Q: The target is a bacterial DUF6894 domain-containing protein.

Target sequence: MPIFFIHSRRGGEIVRDVEGQELPGLEAAQAAATATVRELLADEIKHAKGPTLEAMIIADENGKELMTVRAKDILPEPLK

Starting nanobody, numbered sequentially like the target: EVQLVESGGGVVQPGGSLRLSCAASGSISSRIRMAWYRQAPGKQRELVALIFSSGTTISADSVKGRFTISRVNAKDTVYLQMNSLRPEDTALYYCYMQVVSLRYMKHYWGQGTLVTVSS

Folding the sequences together gives this model.
């Protein structure tokens, strides 16, 4: 089962996922990244702390970036 | 430190059912994903089912229709209901949780609970 690394970018900095997670494919990794964006944005709304989440970056075990899930693409229109 | 403790494993006949539980000790502020993995002797560890905080789930094709993952957010608990068990489901089942904060990402693994399906 392939390993995906789902890093976050906040305030211009990257918080790295150093362990990764075994997932059946890129579609599952995208679903995981999307869910992570939603949870972190909801938390930011409730607590108004720290730099705003910008994106989650999906990479393979060789460090190749496969996909970027941008926070602005996940936000519902009325909450922008 | 957070510790995950699985329970509910055991020996069951083919066609039987088991329910696995996993509880986290300690306080976790943002549990983004919870999952069950399994590893049979001599095989690679594989995802069984994954649940997001939204309640959305992903399951391995080999268990779809038979296994259901669920979570109780207020109790820091994740469950795996296993129905129509088969001998090939025999494995050590591991609880998994991912936590993400402003400065770190953490992956937590339990010790595993053994499920044996045999007559």
């Amino acid at each position: 089962m392939p390993i995906f690394f789902i890093h976050s970018r906040r305030g211009g900095e990257i918080v790295r996922d150093v362990e990764g997670q075994e997932l059946p494919g890129l579609e599952a990794a995208q679903a995981a990244a999307t869910a992570t964006v939603r949870e972190l944005l909801a938390d930011e709304i409730k607590h108004a702390k720290g730099p705003t989440l910008e994106a989650m970056i999906i990479a393979d075990e060789n460090g190749k970036e496969l996909m970027t899930v941008r926070a602005k693409d996940i936000l519902p229109e009325p909450l922008k | 430190e957070v510790q995950l403790v699985e329970s509910g494993g055991g020996v069951v006949q083919p066609g039987g059912s088991l329910r696995l539980s996993c509880a986290a000790s300690g306080s976790i502020s943002s549990r983004i994903r919870m999952a069950w993995y399994r590893q049979a002797p001599g095989k690679q560890r594989e995802l069984v089912a994954l649940i997001f905080s939204s309640g959305t789930t992903i399951s391995a094709d080999s268990v779809k229709g038979r296994f259901t993952i669920s979570r109780v957010n207020a109790k820091d608990t994740v469950y795996l209901q296993m129905n129509s068990l088969r001998p090939e489901d025999t494995a050590l089942y591991y609880c998994y949780m991912q936590v993400v904060s402003l400065r770190y990402m953490k992956h937590y693994w339990g010790q595993g609970t053994l499920v044996t399906v045999s007559s």

A: Every structure and change in binding here is a computed prediction, with no measurement to confirm it.

Q: Is the nanobody mutant F52L, L102D, H107R an improvement over the starting design, our incumbent?

A: No, it is a predicted step backward. In CDR2, L52 keeps the phenylalanine's contacts with target helix residues A31, A32 and A35. In CDR3, R107 replaces a hydrogen bond to target D17 with salt bridges to D17 and E19, but D102 gives up the leucine's contact with target R10. The binder shifts, and its R33 and Y37 lose hydrogen bonds to target T36 and Q21, respectively. No single substitution can be blamed.

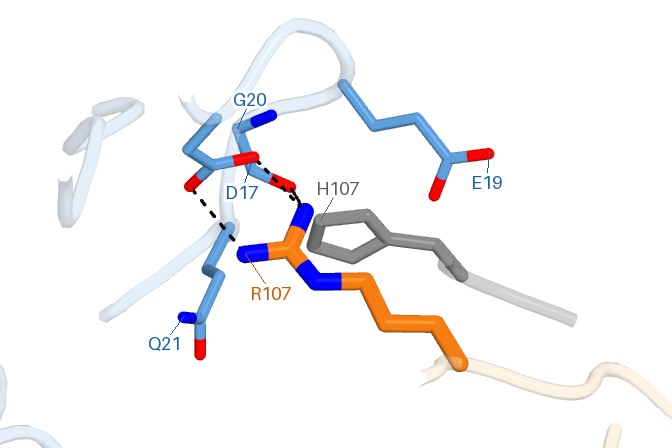
H107R beside target D17, E19, G20 and Q21, with the old side chain gray, the new one orange and target residues blue. Only one of the repeated predictions is pictured each time, with dashes for its possible hydrogen bonds; the text follows the consensus of the predictions, so the two can differ.

Q: Which direction does binding move with I58F and V99N?

A: Sharply downward in the prediction, with no reliable placement of the binder. In the incumbent, I58 of CDR2 rests against target A28, while V99 of CDR3 has no lasting target contact. A polar asparagine might unsettle that loop, or the ring might fit poorly, but the two effects cannot be separated.

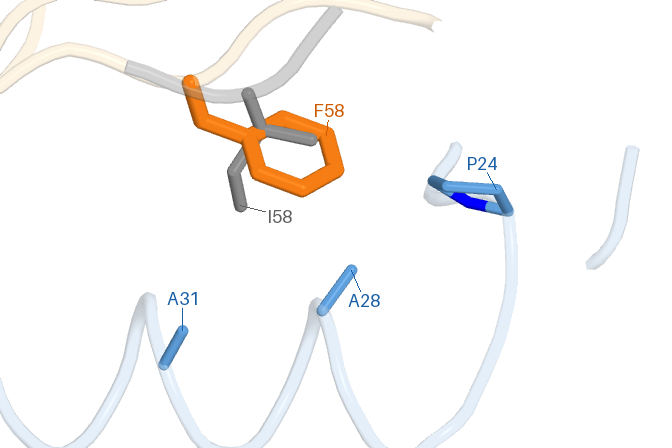
I58F with target P24, A28 and A31.

Q: Do F52P and Y96F compromise binding relative to the incumbent?

A: Yes, severely, and the prediction settles on no clear binding arrangement. Proline removes the ring that covers the target's helix alanines and may distort the CDR2 backbone. Y96F, at the base of CDR3, deletes the hydroxyl available for the hydrogen bond to target Q21. Either could be costly.

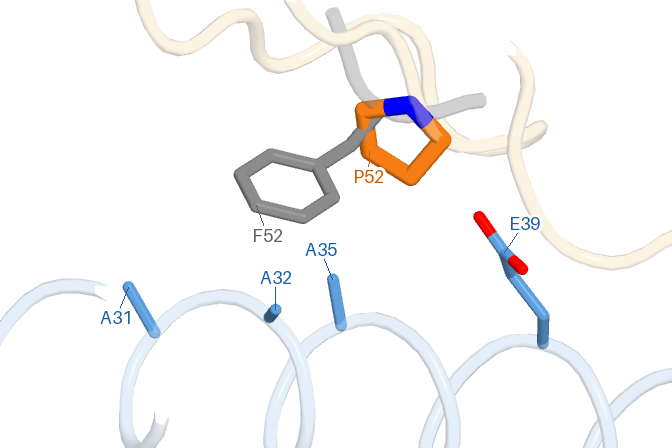
F52P with target A31, A32, A35 and E39.

Q: Tell me whether S30G, R33M and I58F together improve affinity.

A: No, predicted affinity drops. In CDR1, R33 hydrogen-bonds to target Q21, T36 and the A32 backbone, whereas M33 only grazes Q21 and L23. Binder position 30 contributes little contact either way. F58 reaches target E27 and A31 as well as A28, but the binder moves, and its Y37 and S53 lose hydrogen bonds to target Q21 and E39, respectively. Broader contact at one position does not ensure a better overall fit.

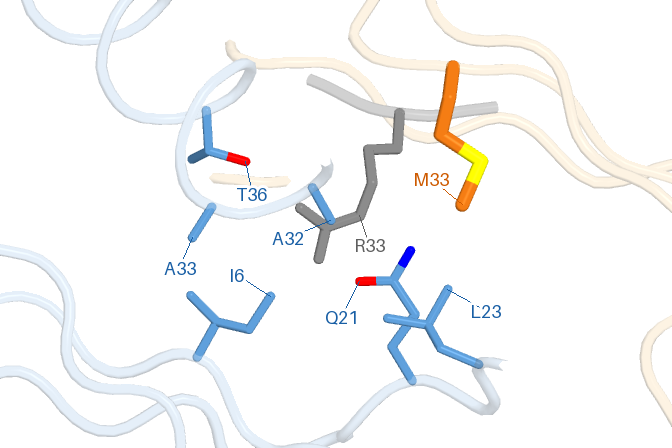
R33M with target Q21, L23, A32 and T36.

Q: If we swap in just F52L and H107R, does the binder hold on any differently?

A: Yes, its modelled hold weakens. R107 again forms salt bridges with target D17 and E19, but L52 no longer reaches target A31. The binder shifts, and its Y37 loses the hydrogen bond to target Q21. Since L102 is retained, L102D is not needed for a decline.

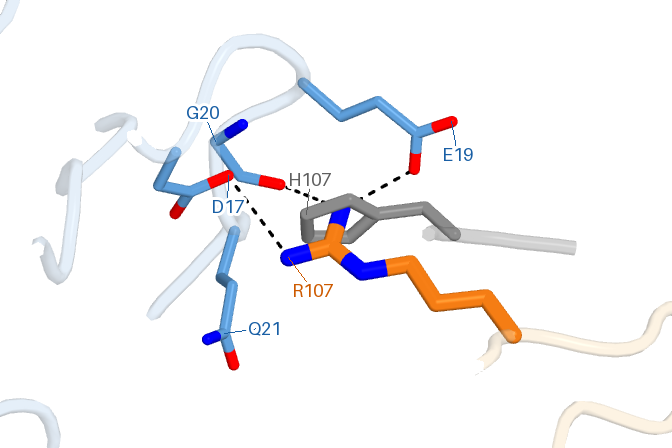
H107R with target D17, E19, G20 and Q21.

Q: Is binding gained or reduced with F52L and L102D?

A: Reduced, according to the prediction. L52 loses target A35, and D102 leaves target R10 to lie loosely near the like-charged D43. The binder shifts again, breaking hydrogen bonds from its R33 and Y37. F52L is common to all the shifted mutants carrying leucine or aspartate substitutions, which suggests that the broad ring helps seat the binder on the helix.

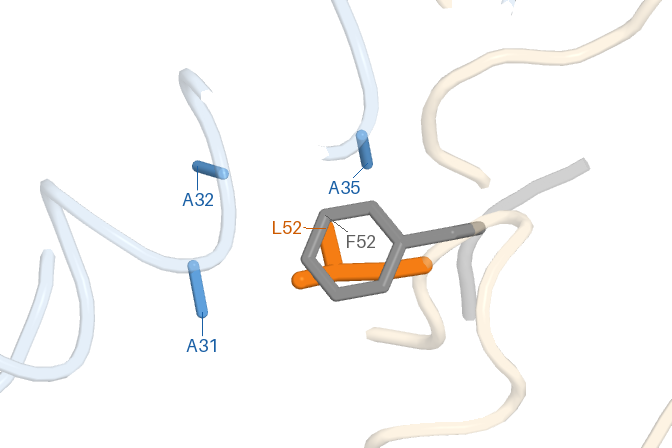
F52L with target A31, A32 and A35.

Q: Is the M105I, H107Y mutant an improvement over the incumbent?

A: No, it is a large predicted step backward, without a dependable model of the complex. The binder's M105 normally lies along target I6, H7, S8 and D17, a surface that branched isoleucine may follow less easily. Tyrosine at 107 brings a bigger, neutral ring to the acidic loop where histidine hydrogen-bonds to target D17.

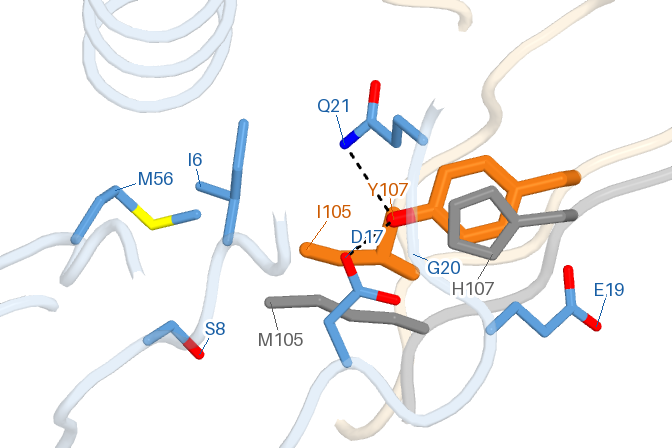
H107Y and M105I with target I6, S8, D17 and E19.

Q: Which direction does binding move with I32S, F52L and L102D?

A: Far downward in the prediction, and the binder's position becomes uncertain. Adding I32S to an already unfavorable pair removes the CDR1 hydrocarbon that lies against target T36 and E39. Small, polar serine probably leaves that stretch of helix poorly covered.

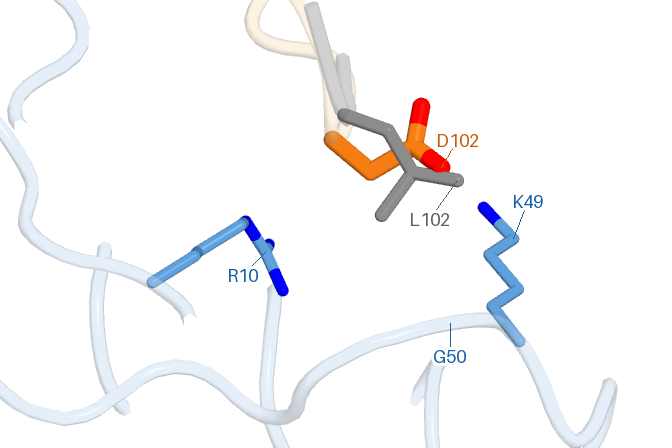
L102D with target R10, K49 and G50.

Q: Do F52L and S101G compromise binding?

A: Yes, they are predicted to. L52 still meets target A31, A32 and A35, G101 in CDR3 loses only the serine's faint contact with target R10, and binder H107 loses target G20. These small changes do not readily explain the decline. Leucine may cover the alanines less fully, or glycine may loosen the loop.

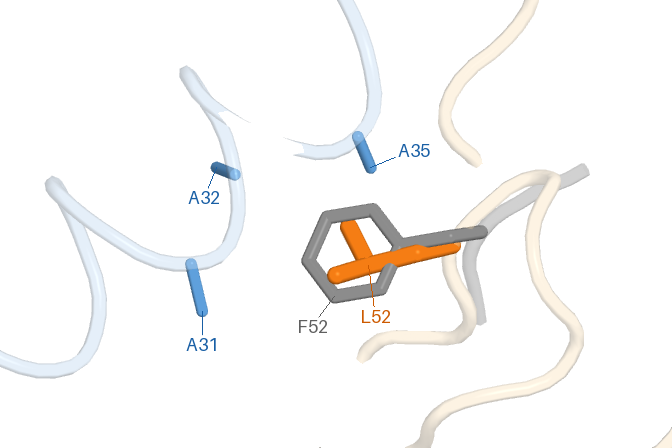
F52L with target A31, A32 and A35.

Q: Tell me whether S30D, F52L and S53Y improve affinity.

A: No, computed affinity drops steeply, and no convincing bound arrangement emerges. Besides losing the F52 ring, the binder trades S53, which hydrogen-bonds to target E39, for a much bulkier residue. Its S30 has no stable contact, but an aspartate there could be repelled by the acidic helix.

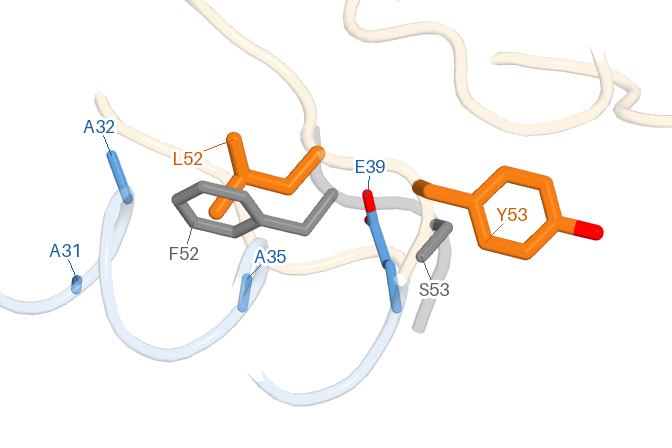
F52L and S53Y with target A31, A32, A35 and E39.

Q: If we swap in Y96T and H107L, does the binder hold on any differently?

A: Yes, it is predicted to lose much of its hold, with no trustworthy placement. Threonine is probably too short to replace the binder's Y96 against target Q21, and leucine's side chain cannot make the H107 hydrogen bond to target D17. Both changes threaten polar contacts with the same target loop.

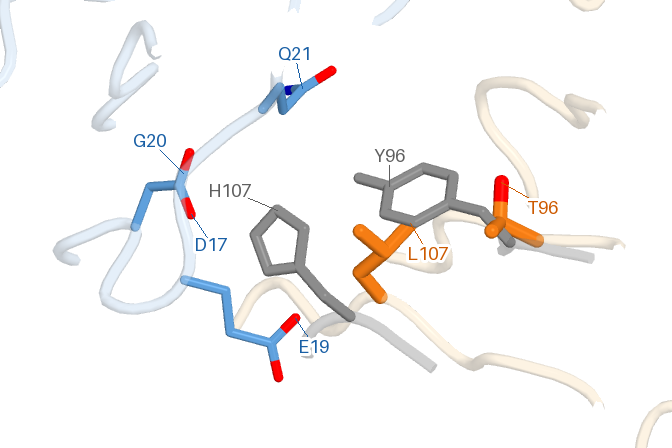
H107L and Y96T with target D17, E19, G20 and Q21.

Q: Is binding gained or reduced with S54R, L102S and H107Y?

A: Greatly reduced in the prediction, which leaves the complex unresolved. The binder's S54 only brushes target E39, and offering an opposite charge there does not rescue the mutant. Serine at 102 lacks the leucine's bulk against target R10. H107Y appears in another steep decline, though again in company.

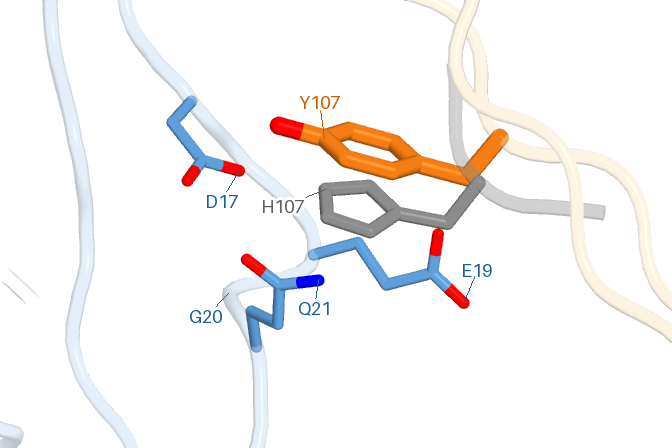
H107Y with target D17, E19, G20 and Q21.

Q: Is the I58W, R103W mutant an improvement over the incumbent?

A: No, it is predicted to be far worse, and the binder cannot be placed with confidence. Tryptophan may be too large where binder I58 meets target A28. R103 in CDR3 only skims target V15, so its contacts say little, although losing its positive charge could matter against this acidic target.

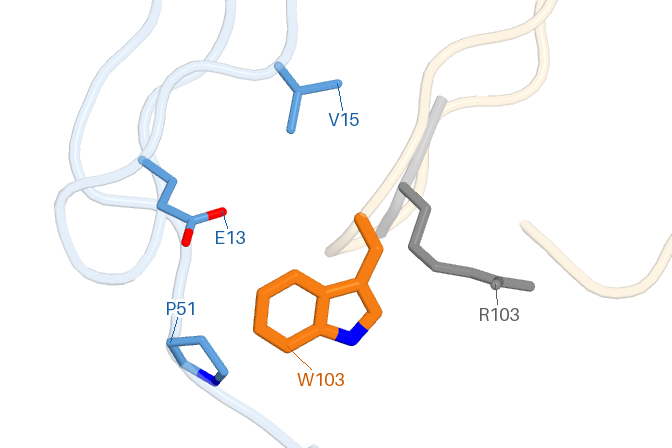
R103W with target E13, V15 and P51.

Q: Which direction does binding move with Y104Q and M105E?

A: Steeply downward, with no dependable predicted complex. The binder's Y104 has only a marginal contact with target V15 to lose. M105E is the likelier culprit, since it puts a negative charge where methionine meets the target's hydrophobic I6 and acidic D17, but it is not tested alone.

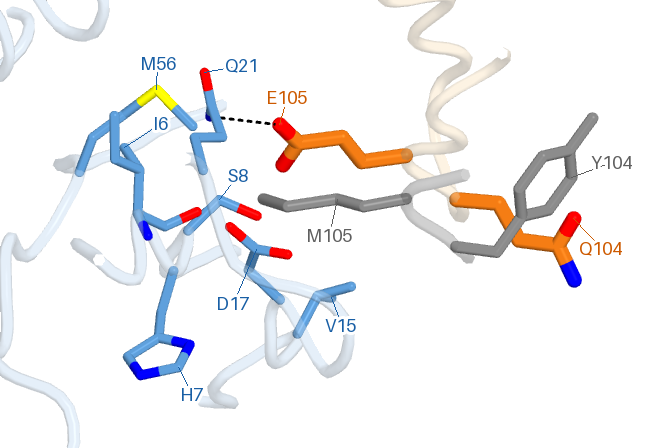
M105E and Y104Q with target I6, S8, V15 and D17.

Q: Do S54D, L102I and Y104T compromise binding?

A: Yes, predicted binding falls, and the bound arrangement is uncertain. The binder's D54 would put a negative charge near target E39, which may repel it. Isoleucine reshapes the side chain that meets target R10, and threonine removes the ring near target V15. Their shares of the loss are unknown.

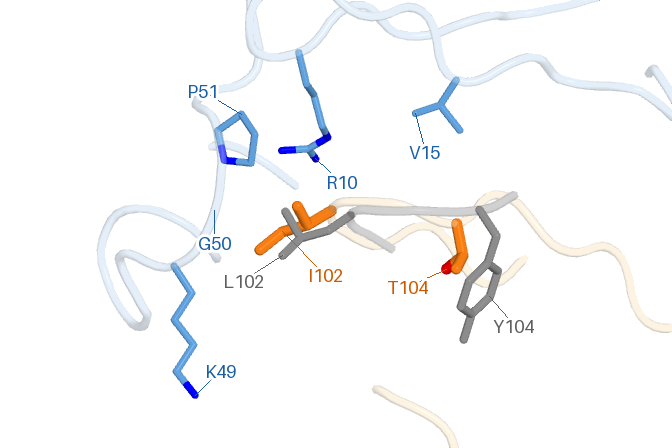
L102I and Y104T with target R10, V15, K49 and G50.

Q: Tell me whether I32V, R33M and T56E improve affinity.

A: Yes, predicted affinity improves, and this mutant becomes the incumbent. V32 keeps target T36 and E39 and adds A35. M33 gives up the arginine's hydrogen bonds but sits against target Q21 and A32, while E56 in CDR2, like the threonine before it, has no lasting target contact. Elsewhere, binder Q98 gains a hydrogen bond to target Q21, binder M105 reaches target T36, and framework E46 meets target M1.

A compact, nonpolar CDR1 pair may fit the helix better. However, R33M also appears in an earlier, weaker mutant, so the credit belongs to the combination.

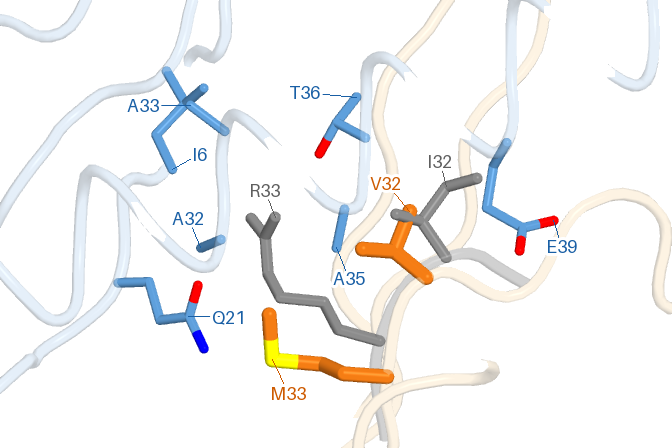
R33M and I32V with target Q21, A32, A35, T36 and E39.

Q: If we swap S30G, R31I and M105L into this incumbent, does the binder hold on any differently?

A: Yes, its predicted hold is much weaker. Binder positions 30 and 31 only graze target E39 before and after, although R31I removes a positive charge near it. L105 keeps target T36 but loses D17, and framework Q44 and E46 lose their contacts with target M1. Every replacement of M105 has accompanied a large decline, suggesting that methionine's flexible reach matters.

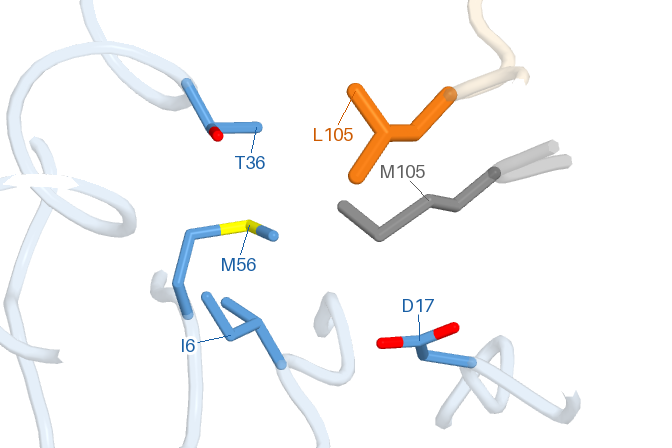
M105L with target I6, D17, T36 and M56.

Q: Is binding gained or reduced with F52L and L102D on this background?

A: Much reduced, by prediction. L52 keeps only target A31, losing A32 and A35, and binder M33 also loses A32. D102 lacks the backbone hydrogen bond that L102 makes to target R10, and forms no salt bridge in its place. The pair is unfavorable on both backgrounds, plausibly because it leaves the helix less well covered.

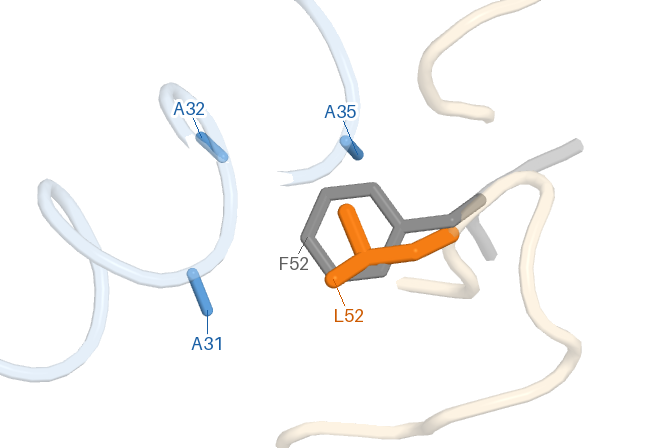
F52L with target A31, A32 and A35.

Q: Is the Y104R, H107R mutant an improvement over the incumbent?

A: Yes, it is a predicted improvement and becomes the incumbent. R107 replaces the hydrogen bond to target D17 with a salt bridge and stays against E19. R104 only brushes target V15 and L40, so any benefit may come from its charge or the loop's shape. Binder Y96 takes over from Q98 in hydrogen-bonding to target Q21. The earlier, weaker H107R mutants all carry F52L, which may mask a benefit, but neither arginine is tested alone.

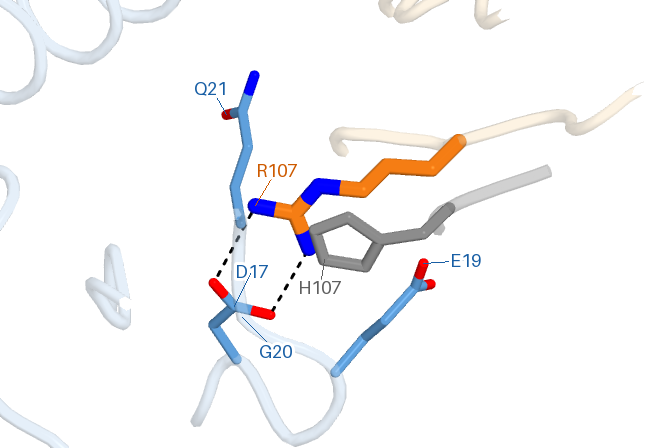
H107R with target D17, E19, G20 and Q21.

Q: Which design comes out best overall?

A: This incumbent, carrying I32V, R33M, T56E, Y104R and H107R. It is predicted to bind far better than the start, with a confidently modelled interface.

Its sequence: EVQLVESGGGVVQPGGSLRLSCAASGSISSRVMMAWYRQAPGKQRELVALIFSSGETISADSVKGRFTISRVNAKDTVYLQMNSLRPEDTALYYCYMQVVSLRRMKRYWGQGTLVTVSS

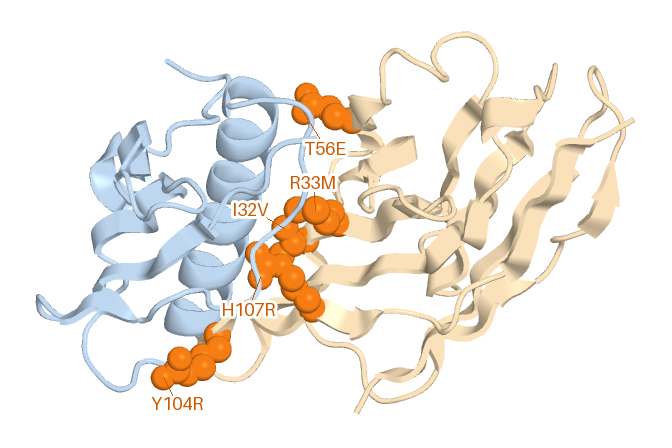
The whole final complex, with the target pale blue, the binder pale orange and side chains that differ from the start as orange spheres.

Q: What does this target want from a binder?

A: The predictions favor nonpolar cover for the target helix from A28 to D43. The binder supplies it with the F52 ring over the alanines, flanked by V32, M33, I58 and V100.

At the target loop from D17 to E22, they favor hydrogen-bonding and positive side chains. Binder Y37 and Y96 bond to target Q21, and binder W109 to target E19, while the binder's R45 and R107 pair with target E22 and D17, respectively. Flexible M105 spans target D17 and T36, and binder R103 meets target R10, D43 and the loop from K49 to P51, despite sharing R10's charge.

They argue against replacing binder F52, Y96 or M105, putting large rings at 58, using leucine or tyrosine at 107, and adding negative charge at 30, 54, 102 or 105. Because every substitution comes with others, these preferences remain inferences from combinations.